Researcher: The target is a DUF488 domain-containing protein, with this sequence: MNIKLKRTYDAPEANDGYRVLVDRLWPRGIKKENLHADEWAKTIAPTTECRKTFNHDPERFDSFVSTYTAELNSNPDAETFVEQLKKLDLTTVTLLFSDKDTKYNNAVVLKKWLESKLK

The starting design is a 64-residue minibinder: PPRELTEEEWDEYYDLADELEDAMGEAAVEALMAERLAAAGIDENSKYYVYVSYEILRDIKAAQ

Structure prediction before any mutation:
Amino acid sequence: MNIKLKRTYDAPEANDGYRVLVDRLWPRGIKKENLHADEWAKTIAPTTECRKTFNHDPERFDSFVSTYTAELNSNPDAETFVEQLKKLDLTTVTLLFSDKDTKYNNAVVLKKWLESKLK
Amino acid sequence: PPRELTEEEWDEYYDLADELEDAMGEAAVEALMAERLAAAGIDENSKYYVYVSYEILRDIKAAQ
Repeated sequence: MNIKLKRTYDAPEANDGYRVLVDRLWPRGIKKENLHADEWAKTIAPTTECRKTFNHDPERFDSFVSTYTAELNSNPDAETFVEQLKKLDLTTVTLLFSDKDTKYNNAVVLKKWLESKLK
Repeated sequence: PPRELTEEEWDEYYDLADELEDAMGEAAVEALMAERLAAAGIDENSKYYVYVSYEILRDIKAAQ
């Protein structure tokens, strides 16, 4: 399974496959019909406390990785999401995120976590 | 009637979500939001989801 990352503000592409919004809140200014998400996995997004502690600060990213990974490991909805992806037999999954920082964001952490679970 | 949020309303929406979660806890806000959305017949696939969610957060804040 190929896992791609894409900002909610970037154009959908045919090779995106199964498109999943992975933020807790809806992206500013995007109409539902324009996002083209197949699923909104908001219950596996970082908790508000985890997100606020990170506060988009690259220097806090290692701490954020640890905290969000621990949240994913203990979240039954995250395990359900993994099982659903396996059942769909998908070639490509694209994780959609709104953060301007394409290196230090929640979707990067989730991708790594999913790759460890989908081996 | 449901409409697109203005820039100022988007700022308020995110601020209300943070404020209420700090005051009540994330689980309590999510439960109340889910209850109110269901009562309004709105799910996350509705084009009215954001506007109705914003109105609900304002109502919850006003009741605090």

Where does it sit?

Modeller: It lies against a site rich in arginine and lysine. The target offers a loop running from Arg24 to Lys31, along with Lys32, Trp40, Lys42 and a stretch from Thr47 to Lys52. The structures and all verdicts on binding are computed, not measured.

Researcher: What happens with glutamate 7 to lysine and aspartate 11 to glutamate?

Modeller: Predicted binding is weaker, and the variant has no reliable pose. Both original residues, in the binder's first helix, form salt bridges with the target's Arg28. Lysine plausibly repels that arginine, though the longer acid at 11 could also contribute.

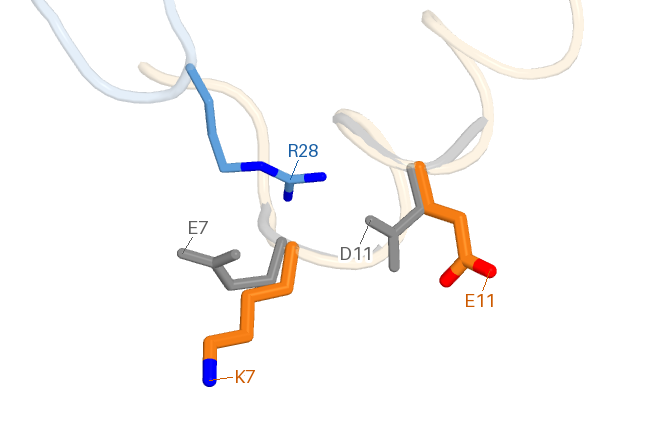
Glutamate 7 to lysine and aspartate 11 to glutamate, laid onto the earlier pose by target Arg28, with old side chains gray, new ones orange and target residues blue. In every panel, a dashed line is a polar contact in that particular model; some don't hold up in repeat predictions, and the text doesn't count them.

Researcher: And tyrosine 14 to arginine with glutamate 21 to proline?

Modeller: Predicted binding is about the same, so the starting sequence remains the working design. In the first helix, Arg14 keeps tyrosine's packing on target Leu25 and its hydrogen bond to the Trp26 backbone, but loses Arg28. Pro21 still rests on target Thr48, without glutamate's hydrogen bond there or its salt bridge to Arg24. Binder Glu26 gains a hydrogen bond to Thr48, which may partly compensate.

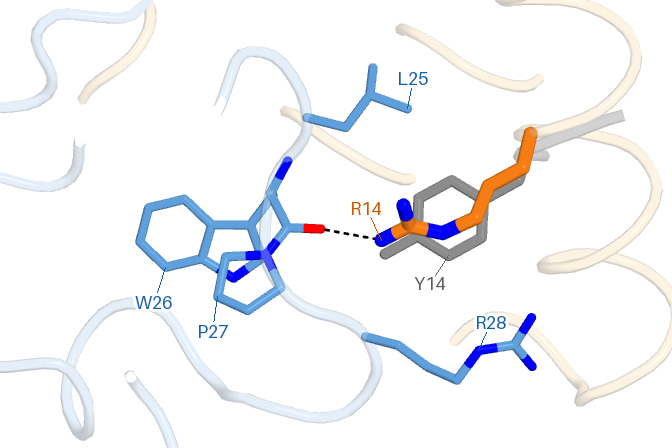
Tyrosine 14 to arginine, with target Leu25, Trp26, Pro27 and Arg28.

Researcher: What about glutamate 4 to aspartate and glutamate 30 to tyrosine?

Modeller: Again predicted binding holds roughly level, and neither is kept. Asp4, in the binder's opening loop, preserves the salt bridge to target Lys31 but not the packing. Tyr30, in the second helix, lies against target Arg24 instead of pairing with its charge. That arginine also loses binder Glu26 and picks up Asp18, so its acidic partners seem able to trade places.

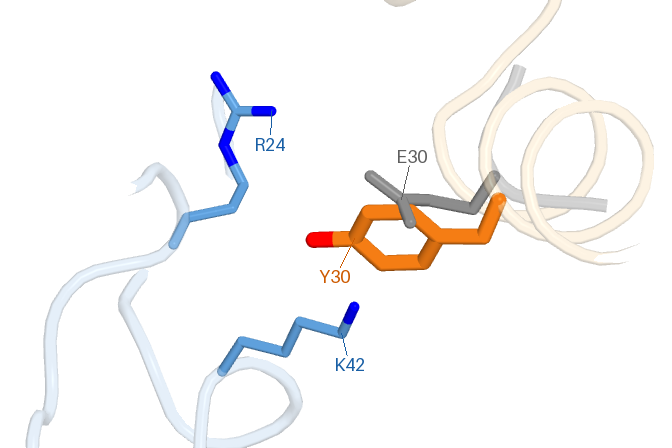
Glutamate 30 to tyrosine, with target Arg24 and Lys42.

Researcher: How do glutamate 21 to alanine and glutamate 44 to leucine fare?

Modeller: Predicted binding is far stronger, and this becomes the working design. Ala21 gives up its polar contacts but still packs on target Thr48, which gains a hydrogen bond from binder Glu26. Leu44, in a binder loop, stays on target Trp40 and adds a backbone hydrogen bond to Lys32. Leucine may suit that aromatic surface better than a charge, and alanine may relieve crowding among acids, but their shares can't be separated.

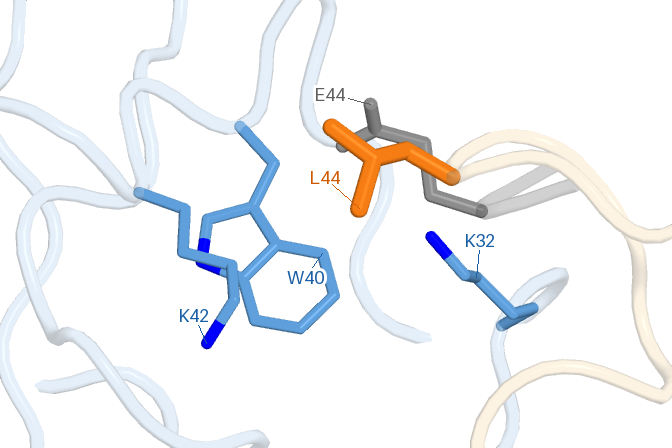
Glutamate 44 to leucine, with target Lys32, Trp40 and Lys42.

Researcher: Take aspartate 18 to glutamate with valine 50 to isoleucine.

Modeller: That pair weakens predicted binding and is dropped. Asp18, in the first helix, bridges to target Arg51 and packs on Lys52. The longer glutamate moves its bridge to Lys52 and also meets Thr48. Ile50, in the third helix, contacts target Trp26 as valine does. The shift at 18 is the more visible change, though either could be responsible.

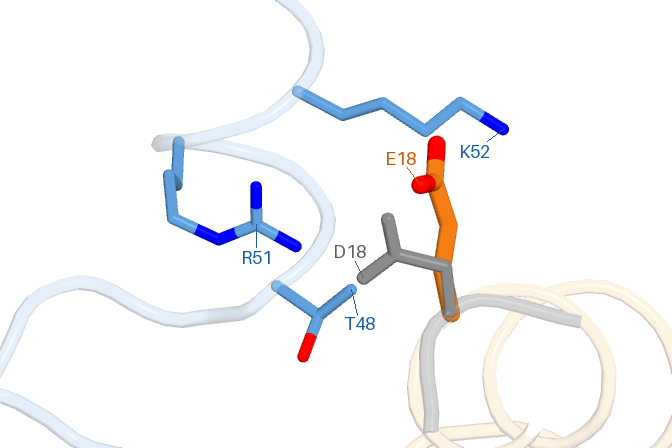
Aspartate 18 to glutamate, with target Thr48, Arg51 and Lys52.

Researcher: What does tyrosine 13 to aspartate do alone?

Modeller: Predicted binding is far weaker, with no dependable pose. Tyr13, in the first helix, only grazes target Leu25 and Trp26, so direct contacts explain little. Its ring may support the binder's fold, or a charge may be unwelcome beside those hydrophobic residues.

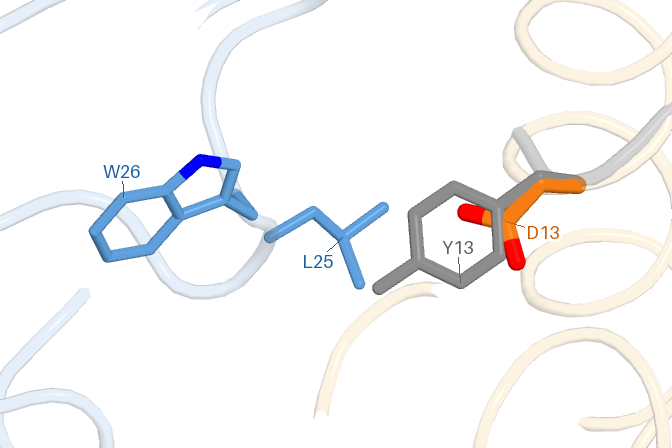
Tyrosine 13 to aspartate, laid onto the earlier pose by target Leu25 and Trp26.

Researcher: Suppose aspartate 18 to glutamate comes with leucine 44 to glutamate.

Modeller: The variant is predicted to bind more weakly. This time Glu18 keeps the bridge to target Arg51, while again reaching Thr48. Glu44 retains both the Trp40 packing and the backbone bond to Lys32, so that bond doesn't require leucine. With no contact lost, the cause is unclear, but extra length at 18 or charge against Trp40 could matter.

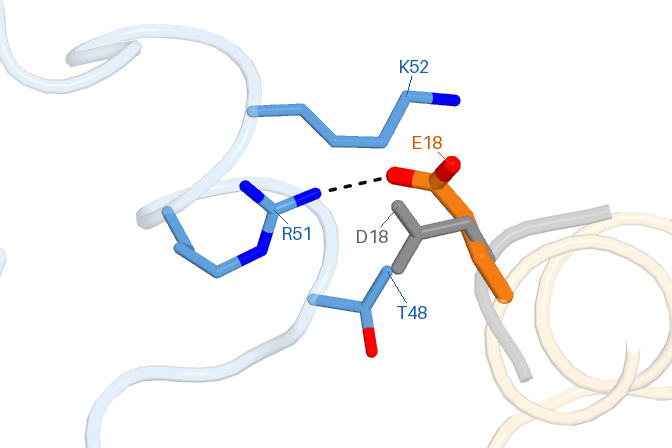
Aspartate 18 to glutamate in this pairing, with target Thr48, Arg51 and Lys52.

Researcher: And glutamate 4 to asparagine with aspartate 11 to serine?

Modeller: Far weaker predicted binding, and the pose becomes uncertain. Binder Glu4 pairs with target Lys31 and Asp11 with Arg28. Neutral side chains can't form those salt bridges, so the variant probably loses its electrostatic hold on that loop.

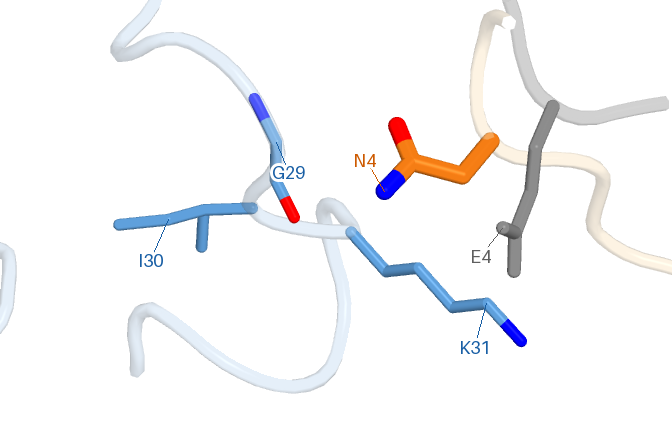
Glutamate 4 to asparagine, with target Gly29, Ile30 and Lys31.

Researcher: What comes of methionine 24 to tyrosine and lysine 47 to glutamate?

Modeller: Predicted binding is stronger, and both replacements enter the working design. The contacts don't show why. Binder position 24, in the first helix, has no lasting contact with either side chain, and loop position 47 only brushes target Lys32 before and after. Swapping a positive charge for a negative one near that lysine may help, or tyrosine may steady the binder.

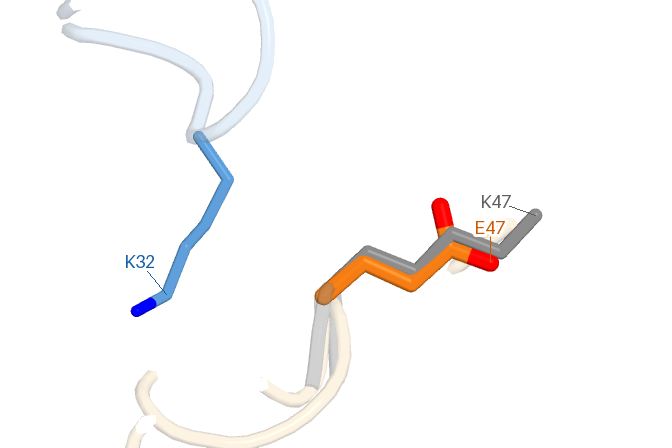
Lysine 47 to glutamate, with target Lys32.

Researcher: How about aspartate 18 to asparagine and serine 46 to glycine?

Modeller: These leave predicted binding far weaker. Asn18 reduces the salt bridge with target Arg51 to a hydrogen bond, and packs on Thr48 instead of Lys52. Gly46 stays at the fringe near target Lys32, but neighbouring Leu44 loses its backbone bond to that lysine. Lost charge and a looser binder loop are both plausible causes.

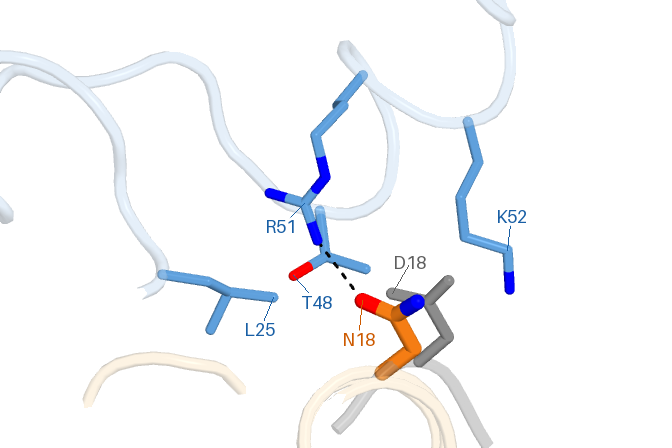
Aspartate 18 to asparagine, with target Leu25, Thr48, Arg51 and Lys52.

Researcher: And glutamate 7 to arginine with serine 46 to histidine?

Modeller: Binding is predicted to be far weaker. Binder Glu7 holds target Arg28 through a salt bridge and a backbone hydrogen bond, whereas Arg7 puts positive charge next to positive charge. His46 remains peripheral, like serine. Repulsion is the likelier explanation and fits the earlier lysine at 7, though neither replacement appears alone.

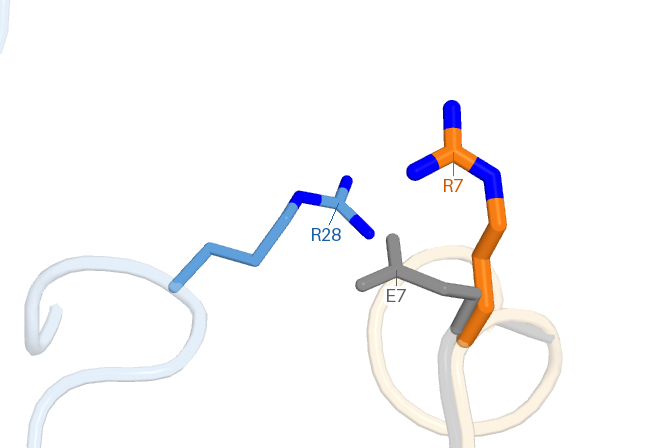
Glutamate 7 to arginine, with target Arg28.

Researcher: Is anything changed by tryptophan 10 to tyrosine?

Modeller: Yes, predicted binding is far weaker. Trp10, in the first helix, spreads across target Pro27, Arg28 and Gly29. The smaller ring no longer reaches Pro27, and binder Glu4 loses its bridge to Lys31. This loop appears to need tryptophan's broad face.

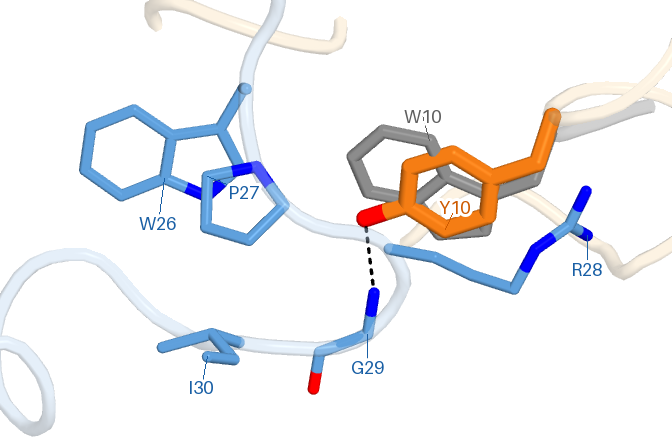
Tryptophan 10 to tyrosine, with the target loop from Trp26 to Ile30.

Researcher: What about glutamate 26 to isoleucine and glutamate 30 to leucine?

Modeller: Predicted binding becomes far weaker, and no trustworthy pose emerges. In the second helix, Glu26 bridges to target Arg24 and hydrogen bonds to the backbone and side chain of Thr48, while Glu30 bridges to Arg24 and Lys42. Hydrocarbon side chains can do none of this, presumably leaving those target groups without partners.

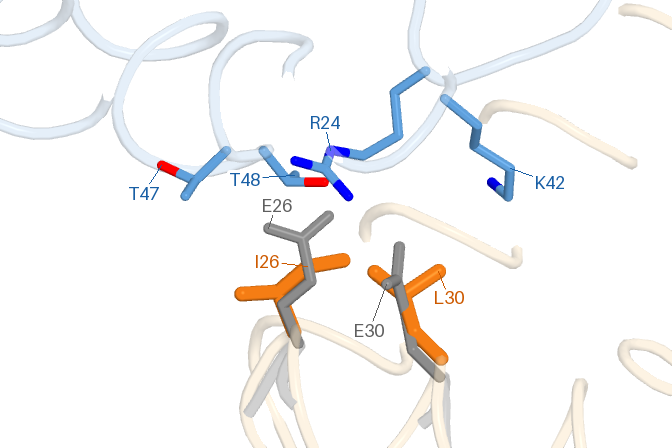
Glutamate 26 to isoleucine and glutamate 30 to leucine, laid onto the earlier pose by target Arg24, Lys42, Thr47 and Thr48.

Researcher: And alanine 17 to tyrosine?

Modeller: It strengthens predicted binding and joins the working design. Ala17, in the first helix, touches only target Leu25, while tyrosine also packs on Arg24. Binder Glu30 loses its bridge to that arginine, but the added surface apparently outweighs the loss.

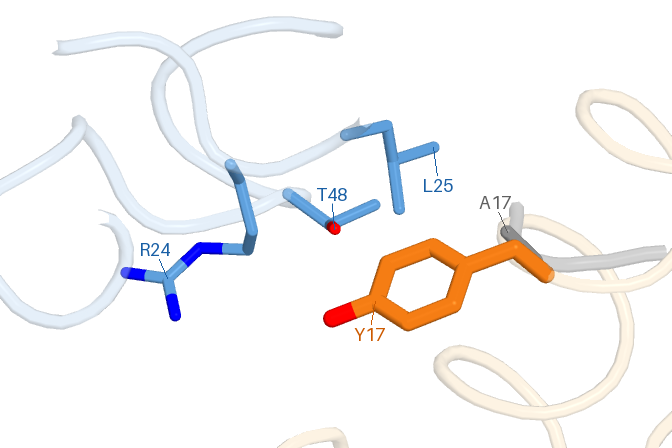
Alanine 17 to tyrosine, with target Arg24, Leu25 and Thr48.

Researcher: How do tyrosine 14 to histidine and glutamate 30 to arginine compare?

Modeller: Predicted binding is far weaker, without a settled pose. Binder Tyr14 packs on target Leu25 and Arg28 and hydrogen bonds to the backbone of Trp26 and Arg28. Histidine may be too short for that, given that the long arginine keeps part of it. Meanwhile, the acid paired with target Lys42 turns positive at 30. Either could upset the interface.

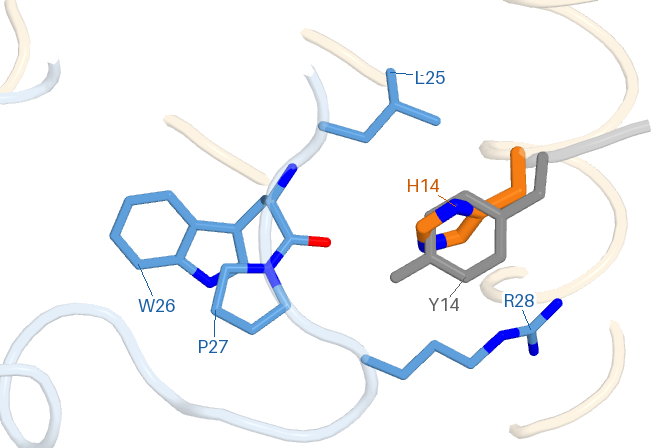
Tyrosine 14 to histidine, with target Leu25, Trp26, Pro27 and Arg28.

Researcher: What of leucine 44 to aspartate with serine 46 to aspartate?

Modeller: The prediction is far weaker binding. Asp44 keeps the backbone bond to target Lys32 and touches Trp40, but loses leucine's packing on Lys42. Asp46 remains marginal, forming no salt bridge. This binder loop may need hydrophobic cover more than added charge, though a disturbed loop shape is also possible.

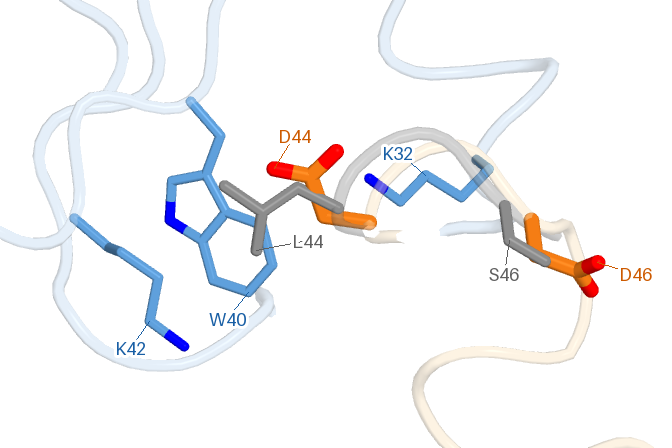
Leucine 44 to aspartate and serine 46 to aspartate, with target Lys32, Trp40 and Lys42.

Researcher: And glutamate 26 to leucine with leucine 44 to methionine?

Modeller: Here too predicted binding is far weaker. Met44 reproduces leucine's contacts. Leu26 still packs on target Arg24 and Thr47, but loses the salt bridge and all contact with Thr48. That points to binder position 26, where bulk seems unable to stand in for a carboxylate.

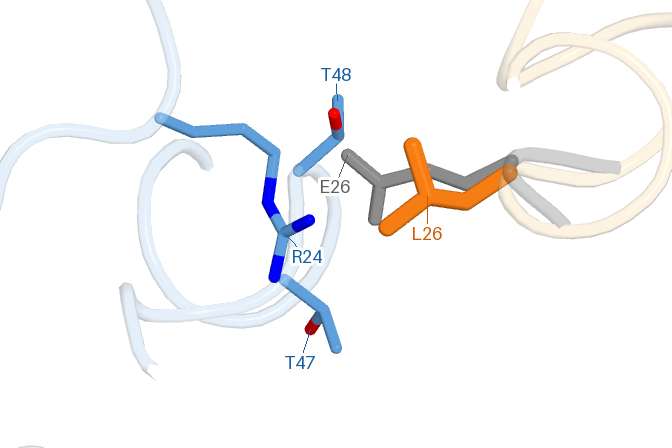
Glutamate 26 to leucine, with target Arg24, Thr47 and Thr48.

Researcher: Which design comes out best overall?

Modeller: The one carrying Tyr17, Ala21, Tyr24, Leu44 and Glu47. Its predicted binding is far stronger than the starting design's, and its modelled interface is confident. Its sequence is: PPRELTEEEWDEYYDLYDELADAYGEAAVEALMAERLAAAGIDLNSEYYVYVSYEILRDIKAAQ

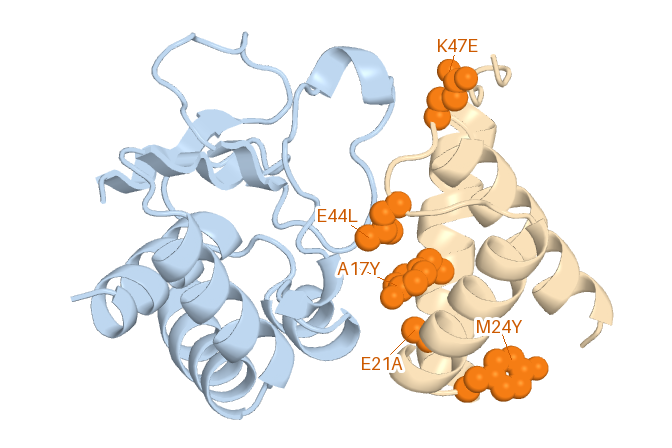
The whole final complex, with the target pale blue, the binder pale orange and side chains that differ from the start as orange spheres.

Researcher: So what does this target want from a binder?

Modeller: The predictions favor aromatic residues along the target's Arg24 to Gly29 loop: tryptophan at binder position 10 and tyrosines at 14 and 17, with Tyr13 kept beside them. Around these they favor acids facing positive target residues: position 4 at Lys31, 7 and 11 at Arg28, aspartate 18 at Arg51, and glutamate 26 at Arg24 and Thr48. Binder Asp22 and Glu30 add bridges to Lys52 and Lys42, while Tyr49 and Val50 cover Trp40 and Trp26.

Acid isn't favored everywhere. The best design has a small alanine at 21 against target Thr48 and leucine at 44 against Trp40, though these arrive as a pair, as do its Tyr24 and Glu47. The predictions argue against a smaller ring at 10 or aspartate at 13. With the caution due to paired replacements, they also discourage positive charge at 7 or 30, a longer or neutral residue at 18, hydrophobic residues at 26 and acids at 44.